# Designing a nanobody against a cyanobacterial ferredoxin

Target, ferredoxin from Cyanobacteriota: MGKSILNGDVMGYTIIANTCEGIGDCIDACPVACIYPGSGKNAKDTDWNWIDFTSCIDCGICLQVCPVEGAILSEERPDLQKTNA

Starting nanobody (numbered sequentially, as is the target): QVQLQESGGGLVQAGGSLRLSCTVSGRIYSDDSMGWFRQAAGKGREFVAAMKWEDGTTYHTDSVKGRFTISKDSAKNTMYLQMNSLKPEDTAVYYCAHWTVDRYGGSYRVTTNWGQGTQVTVSS

Nothing here is measured: all structures and effects on binding are computed predictions.

## 1. S33F and W99L

The first variant combines S33F in CDR1 with W99L in CDR3, and it scores below the starting design. Originally, binder S33 hydrogen-bonds to the backbone of target P31, while binder W99 rests against target V32 and I57. Phenylalanine cannot make that bond, and leucine offers less surface than tryptophan. The variant has no reliable placement on the target, and either substitution could be responsible.

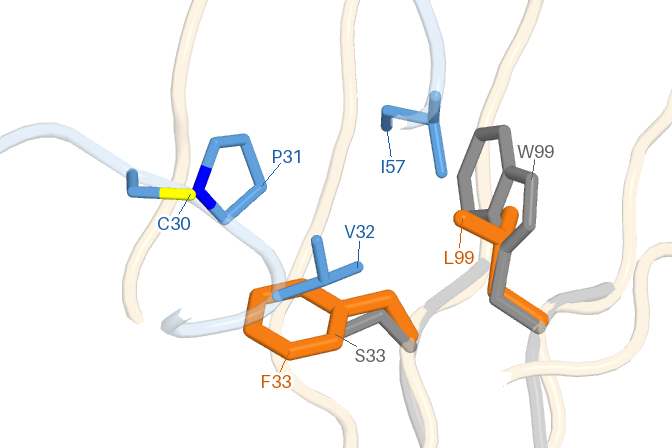
S33F and W99L, overlaid on the earlier pose near target P31, V32 and I57, with old side chains gray, new ones orange and target residues blue. Dashes in these pictures mark polar contacts in a single prediction; a bond that most other predictions lack is treated as absent in the text.

## 2. K52I

With K52I in CDR2, predicted affinity decreases. Binder K52 lies against target P31, a contact that lysine can make with its hydrocarbon stem. Isoleucine is nonpolar but shorter and branched, and the model no longer settles on a binding mode. Reach or flexibility may matter more here than added hydrophobicity.

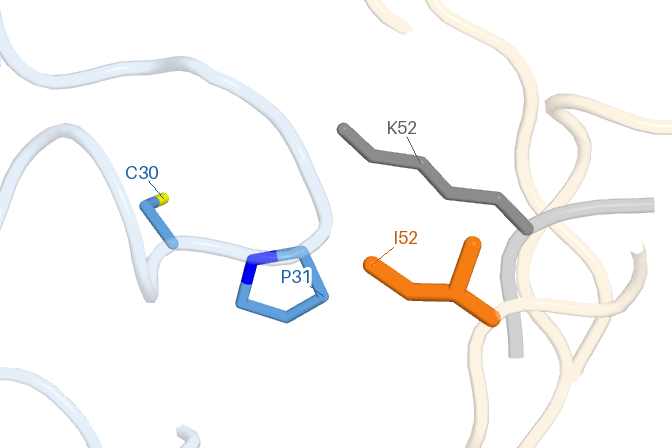
K52I beside target C30 and P31.

## 3. S33M and Y59W

Pairing S33M with the CDR2 substitution Y59W is predicted to weaken binding. Binder Y59 covers target A29, C30 and P31, where a bulkier tryptophan might not fit. Methionine also removes the hydroxyl that binder S33 offers to the target backbone. Docking becomes uncertain, and the two effects cannot be separated.

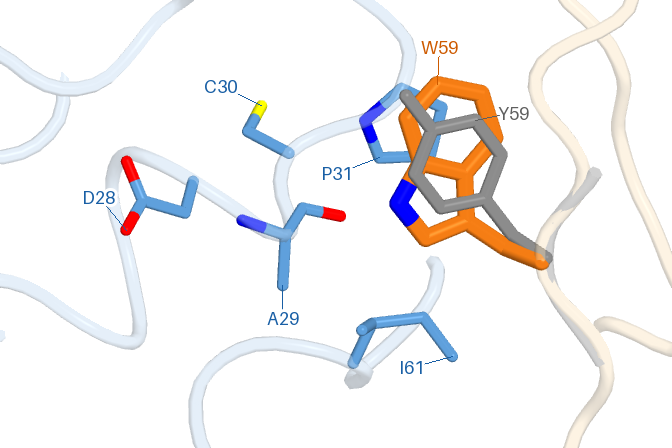
Y59W, overlaid on the earlier pose near target A29, C30, P31 and I61.

## 4. D55T

D55T in CDR2 leaves predicted affinity about the same. Neither aspartate nor threonine makes a lasting contact with the target, which probably explains why removing the charge matters little. The starting design remains the running best.

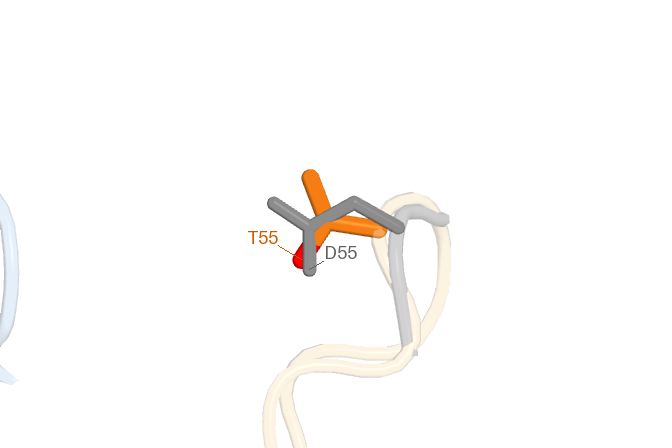
D55T, with the old binder overlaid on the new pose and no target residue close enough to draw.

## 5. W99I

The W99I variant is inferior by the score. Isoleucine replaces the broad ring that meets target V32 and I57, and the complex loses its defined arrangement. With this position now changed alone, it appears that a smaller aliphatic group cannot substitute for tryptophan's flat surface, a reading that also fits the earlier leucine.

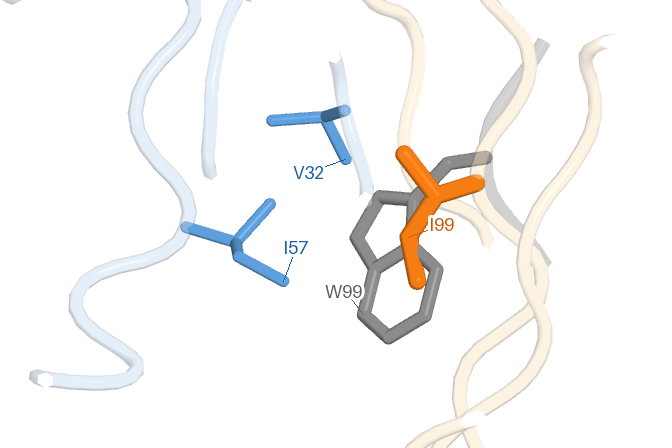
W99I beside target V32 and I57.

## 6. Y59H

Y59H gives a lower predicted affinity. Histidine keeps an aromatic ring, but one smaller and more polar than tyrosine's, and no dependable pose emerges. The largely nonpolar patch at target A29, C30 and P31 seems to need more than aromaticity alone.

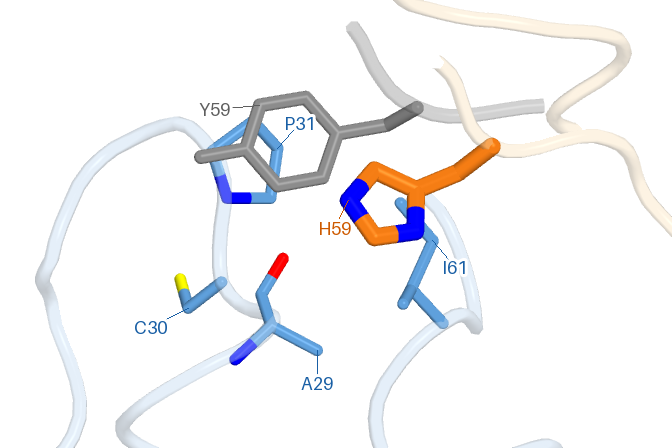
Y59H beside target A29, C30, P31 and I61.

## 7. Y59R and V110L

Together, Y59R and the CDR3 substitution V110L score below the running best. Arginine puts a flexible, charged group where tyrosine covers target A29 to P31. Leucine lengthens a side chain that already touches target V32 and S55. Either could disturb the fit, and the model cannot place this variant with confidence.

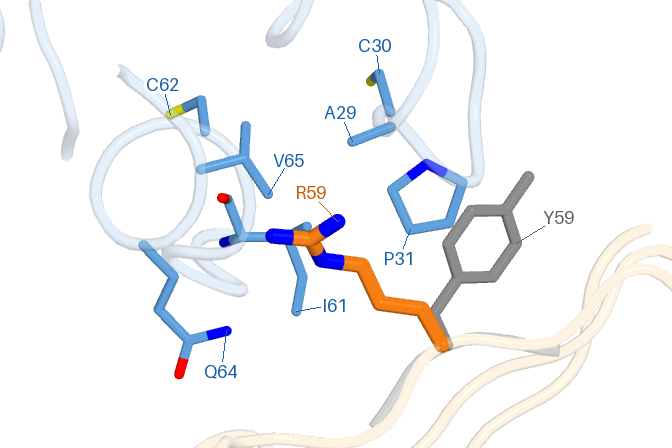
Y59R, overlaid on the earlier pose near target A29, P31, I61 and Q64.

## 8. Y59K

Predicted affinity falls with Y59K. Lysine has a nonpolar stem but no flat face to lay over target A29, C30 and P31, and its orientation on the target is unresolved. Although ferredoxins are typically acidic, this patch appears to offer a positive charge little in exchange for the ring.

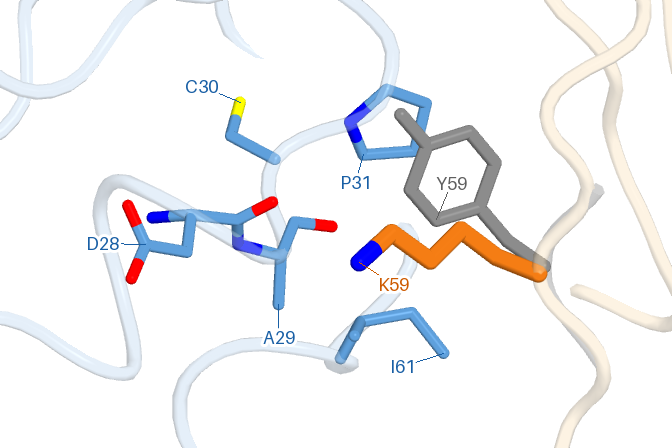
Y59K, overlaid on the earlier pose near target D28, A29, P31 and I61.

## 9. R103S and Y108V

Two CDR3 substitutions, R103S and Y108V, are together predicted to strengthen binding. Binder position 103 has no persistent target contact before or after. Binder Y108 leans on target Y36 and makes a backbone hydrogen bond to target S55. Valine keeps that bond, adds a backbone bond to target Y36 and nestles against target C34, while binder S107 now touches Y36.

The smaller, β-branched valine may let the loop lie closer to the target strand, although neither substitution is tested alone. Both are carried into the new running best.

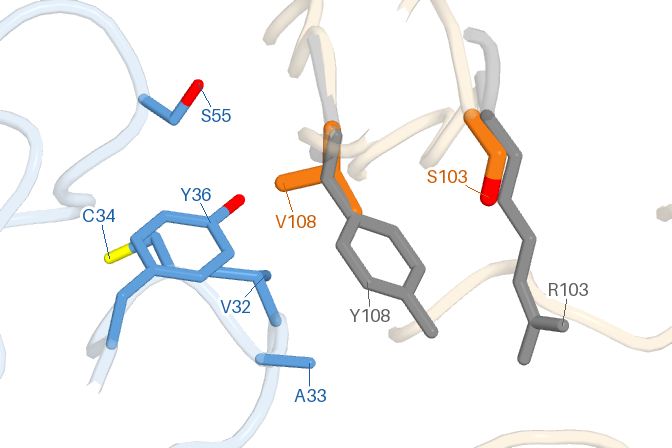
Y108V and R103S, with target C34, Y36 and S55 among the residues drawn.

## 10. S107Y

Next, S107Y in CDR3 is superior by the score. Serine touches only target Y36, whereas tyrosine reaches both Y36 and W50. Binder V110 also gains a backbone hydrogen bond to target S55. A large ring plausibly suits these two aromatic strand residues because it covers surface that serine leaves exposed. This variant becomes the running best.

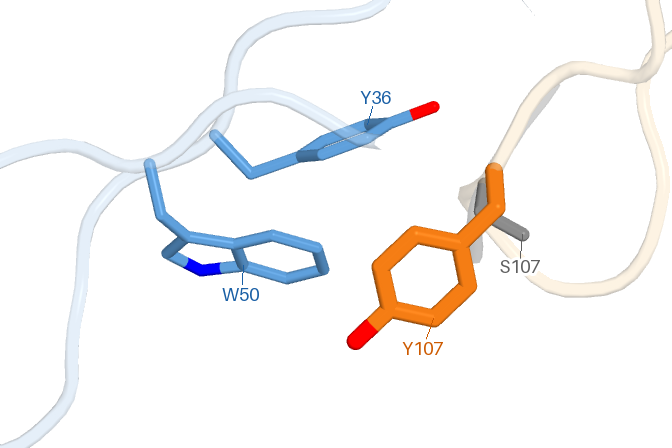
S107Y beside target Y36 and W50.

## 11. Y59N

With Y59N, predicted affinity decreases sharply. In the running best, binder Y59 spans target A29, P31 and I61, all nonpolar. Asparagine's short, polar amide is probably a poor partner for them, and no convincing complex is found.

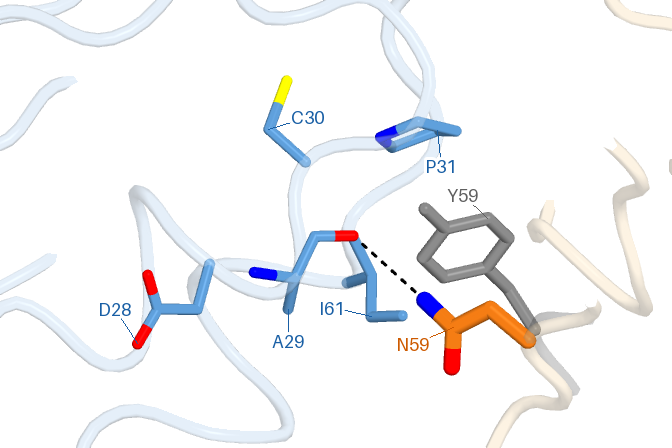
Y59N beside target A29, P31 and I61.

## 12. V108Y and V110L

The combination of V108Y and V110L scores far below the running best. Both substitutions enlarge valines in the stretch of CDR3 that contacts target V32, C34, Y36 and S55, and the pose becomes unreliable. Crowding is a possible cause. However, the starting design accommodates tyrosine at 108, so the difficulty may lie with leucine or with the remodelled loop.

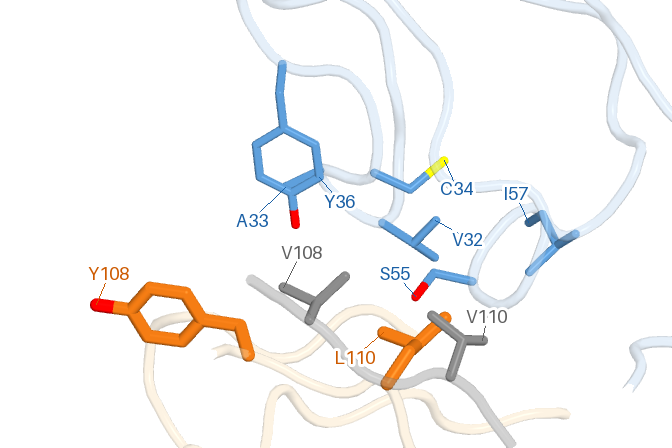
V108Y and V110L near target V32, C34, Y36 and S55.

## 13. Y59F

Predicted affinity is essentially unchanged by Y59F. Phenylalanine keeps the contacts with target A29 and P31, and touches C30 in place of I61. This suggests that the six-membered ring does the work and the hydroxyl is dispensable. The running best retains tyrosine.

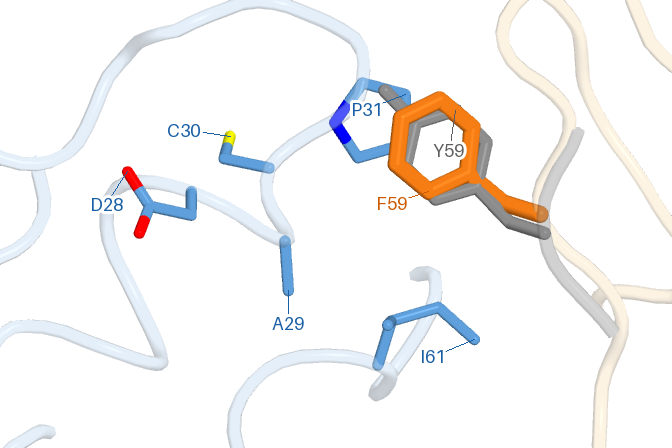
Y59F beside target A29, C30, P31 and I61.

## 14. R109M

R109M in CDR3 scores about level with the running best. Arginine and methionine both only graze target S55, so the side chain probably contributes little. A backbone hydrogen bond appears between binder G44 and target D9 without a clear benefit, and the substitution is not kept.

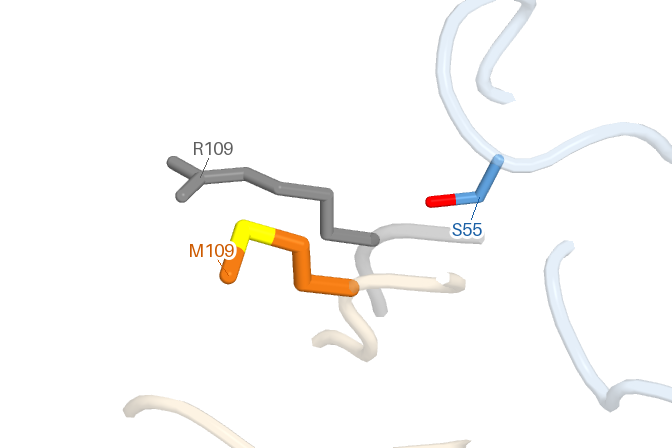
R109M beside target S55.

## 15. Y59R

On its own, Y59R is predicted to weaken binding greatly. The ring over target A29, P31 and I61 gives way to a charged chain, and no stable docking is predicted. Arginine is thus unfavorable even without the V110L that accompanied it earlier, probably because its charged end matches this nonpolar surface poorly.

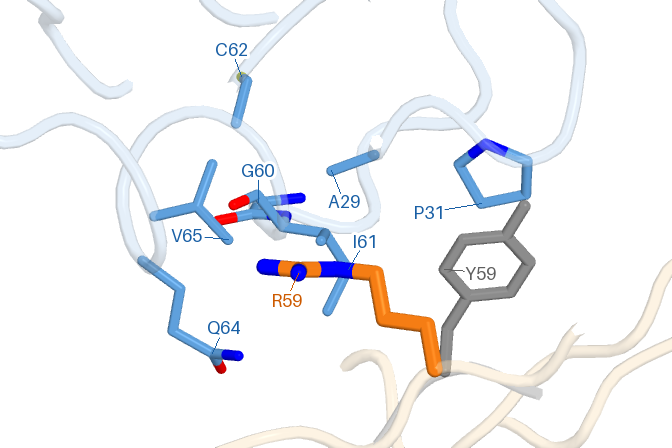
Y59R, overlaid on the earlier pose near target A29, P31, I61 and Q64.

## 16. S33V

With S33V in CDR1, predicted affinity increases. The serine's hydrogen bond to the backbone of target P31 is replaced by nonpolar contact with the same proline. In the framework, binder R45 gains a salt bridge to target D58, and binder Y95 meets target L6. Meanwhile, binder Y59 loses target A29, binder W99 loses target V32, and binder V110 gives up its backbone bond to target S55.

Compact valine seems to suit the proline ring, though the gain may also reflect this wider shift. The earlier phenylalanine and methionine may have been too large, but both came with other substitutions. S33V joins the running best.

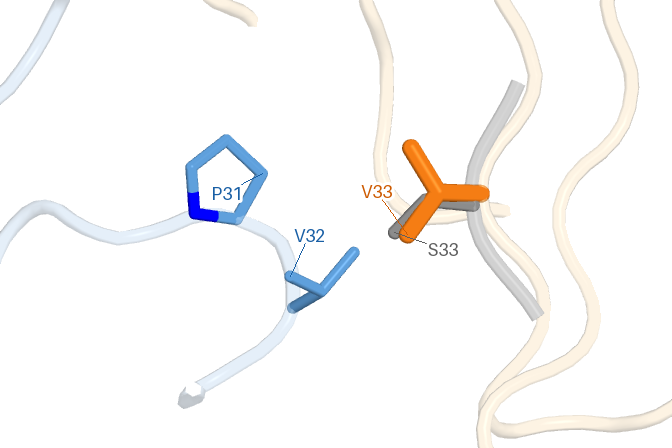
S33V beside target P31 and V32.

## 17. Y59R

In the V33 background, Y59R gives a much lower predicted affinity. Binder Y59 now contacts target P31 and I61, and arginine again leaves the binding mode undefined. The shifted interface apparently still relies on the ring.

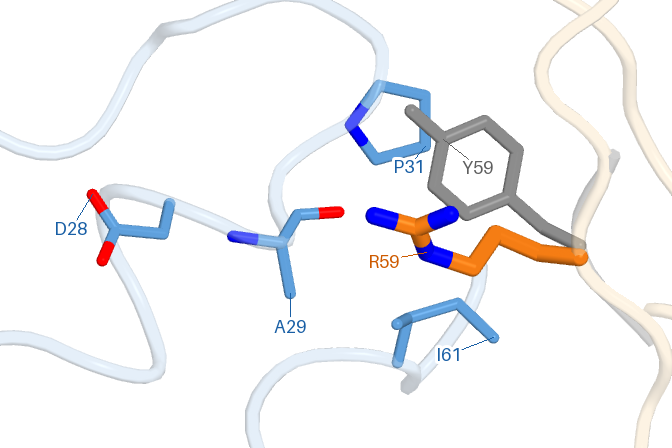
Y59R, overlaid on the earlier pose near target D28, A29, P31 and I61.

## 18. V108Y and V110P

The variant carrying V108Y and V110P is far inferior by the score. Binder V108 fits against target C34 and forms backbone bonds to target Y36 and S55, while binder V110 touches target V32 and S55. Tyrosine adds bulk, and proline restricts the backbone and removes its amide hydrogen. Either might distort this segment, and the model finds no trustworthy placement.

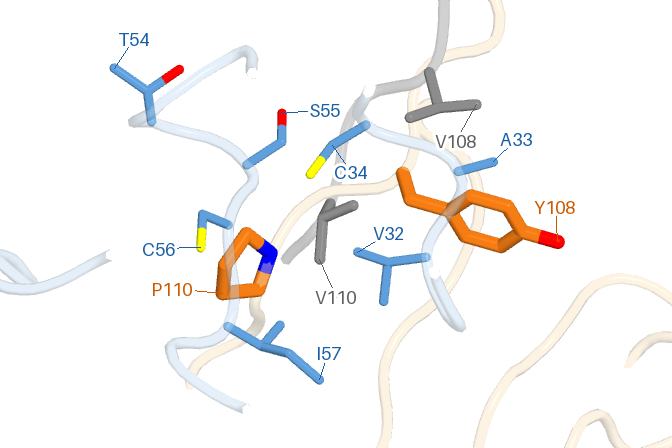
V108Y and V110P near target V32, C34, S55 and I57.

## 19. Y59A

Y59A lowers predicted affinity steeply. A methyl group is unlikely to bridge target P31 and I61 as tyrosine does, and the complex is left poorly defined. Since alanine adds neither charge nor bulk, losing the ring appears sufficient to cause the decline.

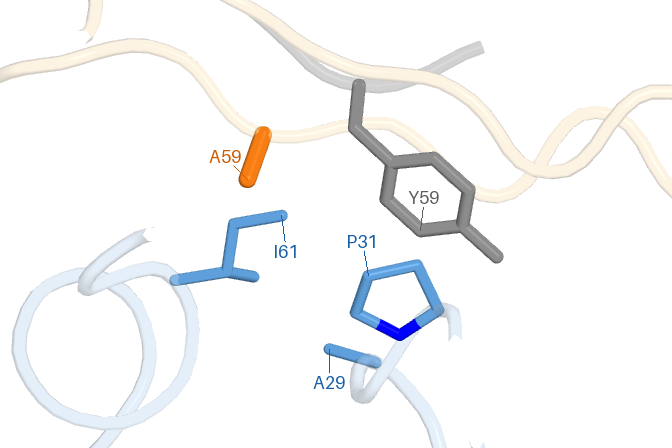
Y59A beside target A29, P31 and I61.

## The best design

The best design overall is variant 16, carrying S33V, R103S, S107Y and Y108V. It scores far above the starting design, and its predicted interface is moderately confident.

Final sequence: QVQLQESGGGLVQAGGSLRLSCTVSGRIYSDDVMGWFRQAAGKGREFVAAMKWEDGTTYHTDSVKGRFTISKDSAKNTMYLQMNSLKPEDTAVYYCAHWTVDSYGGYVRVTTNWGQGTQVTVSS

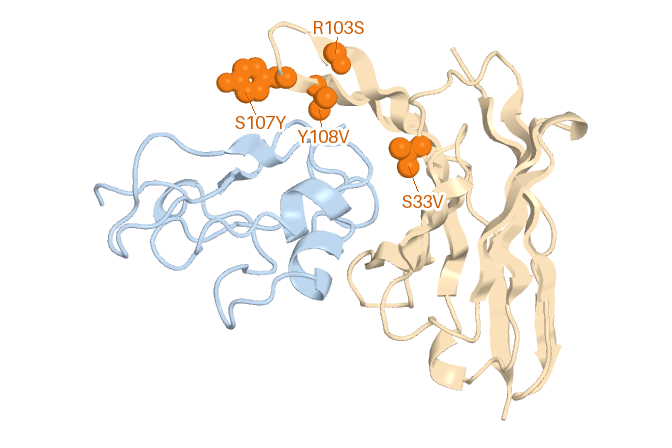
The final complex, with the target pale blue, the binder pale orange and side chains that differ from the start as orange spheres.

## What this target wants from a binder

The predictions favor nonpolar side chains of the appropriate shape around target P31, V32, I57 and I61. Binder position 59 needs a six-membered aromatic ring, with tyrosine and phenylalanine about equal. Compact valine is preferred to serine at 33, while lysine at 52 and tryptophan at 99 outperform isoleucine.

Along CDR3, the favored arrangement puts tyrosine at 107 against target Y36 and W50, with valines at 108 and 110. These cover target C34 and V32, while the backbone of 108 bonds to target Y36 and S55.

The framework supplies further modelled contacts, untested by substitution. Binder F37 and R45 meet target D58, binder R45 and Y95 meet target L6, binder F47 covers target C59 and I61, and binder residues 60 to 62 hydrogen-bond to target Q64.

The predictions argue against small, polar or positively charged replacements at binder position 59, smaller aliphatic residues at 99, and tyrosine at 108 combined with leucine or proline at 110. The substitutions tried at binder positions 55 and 109, which make little or no target contact, bring no predicted gain.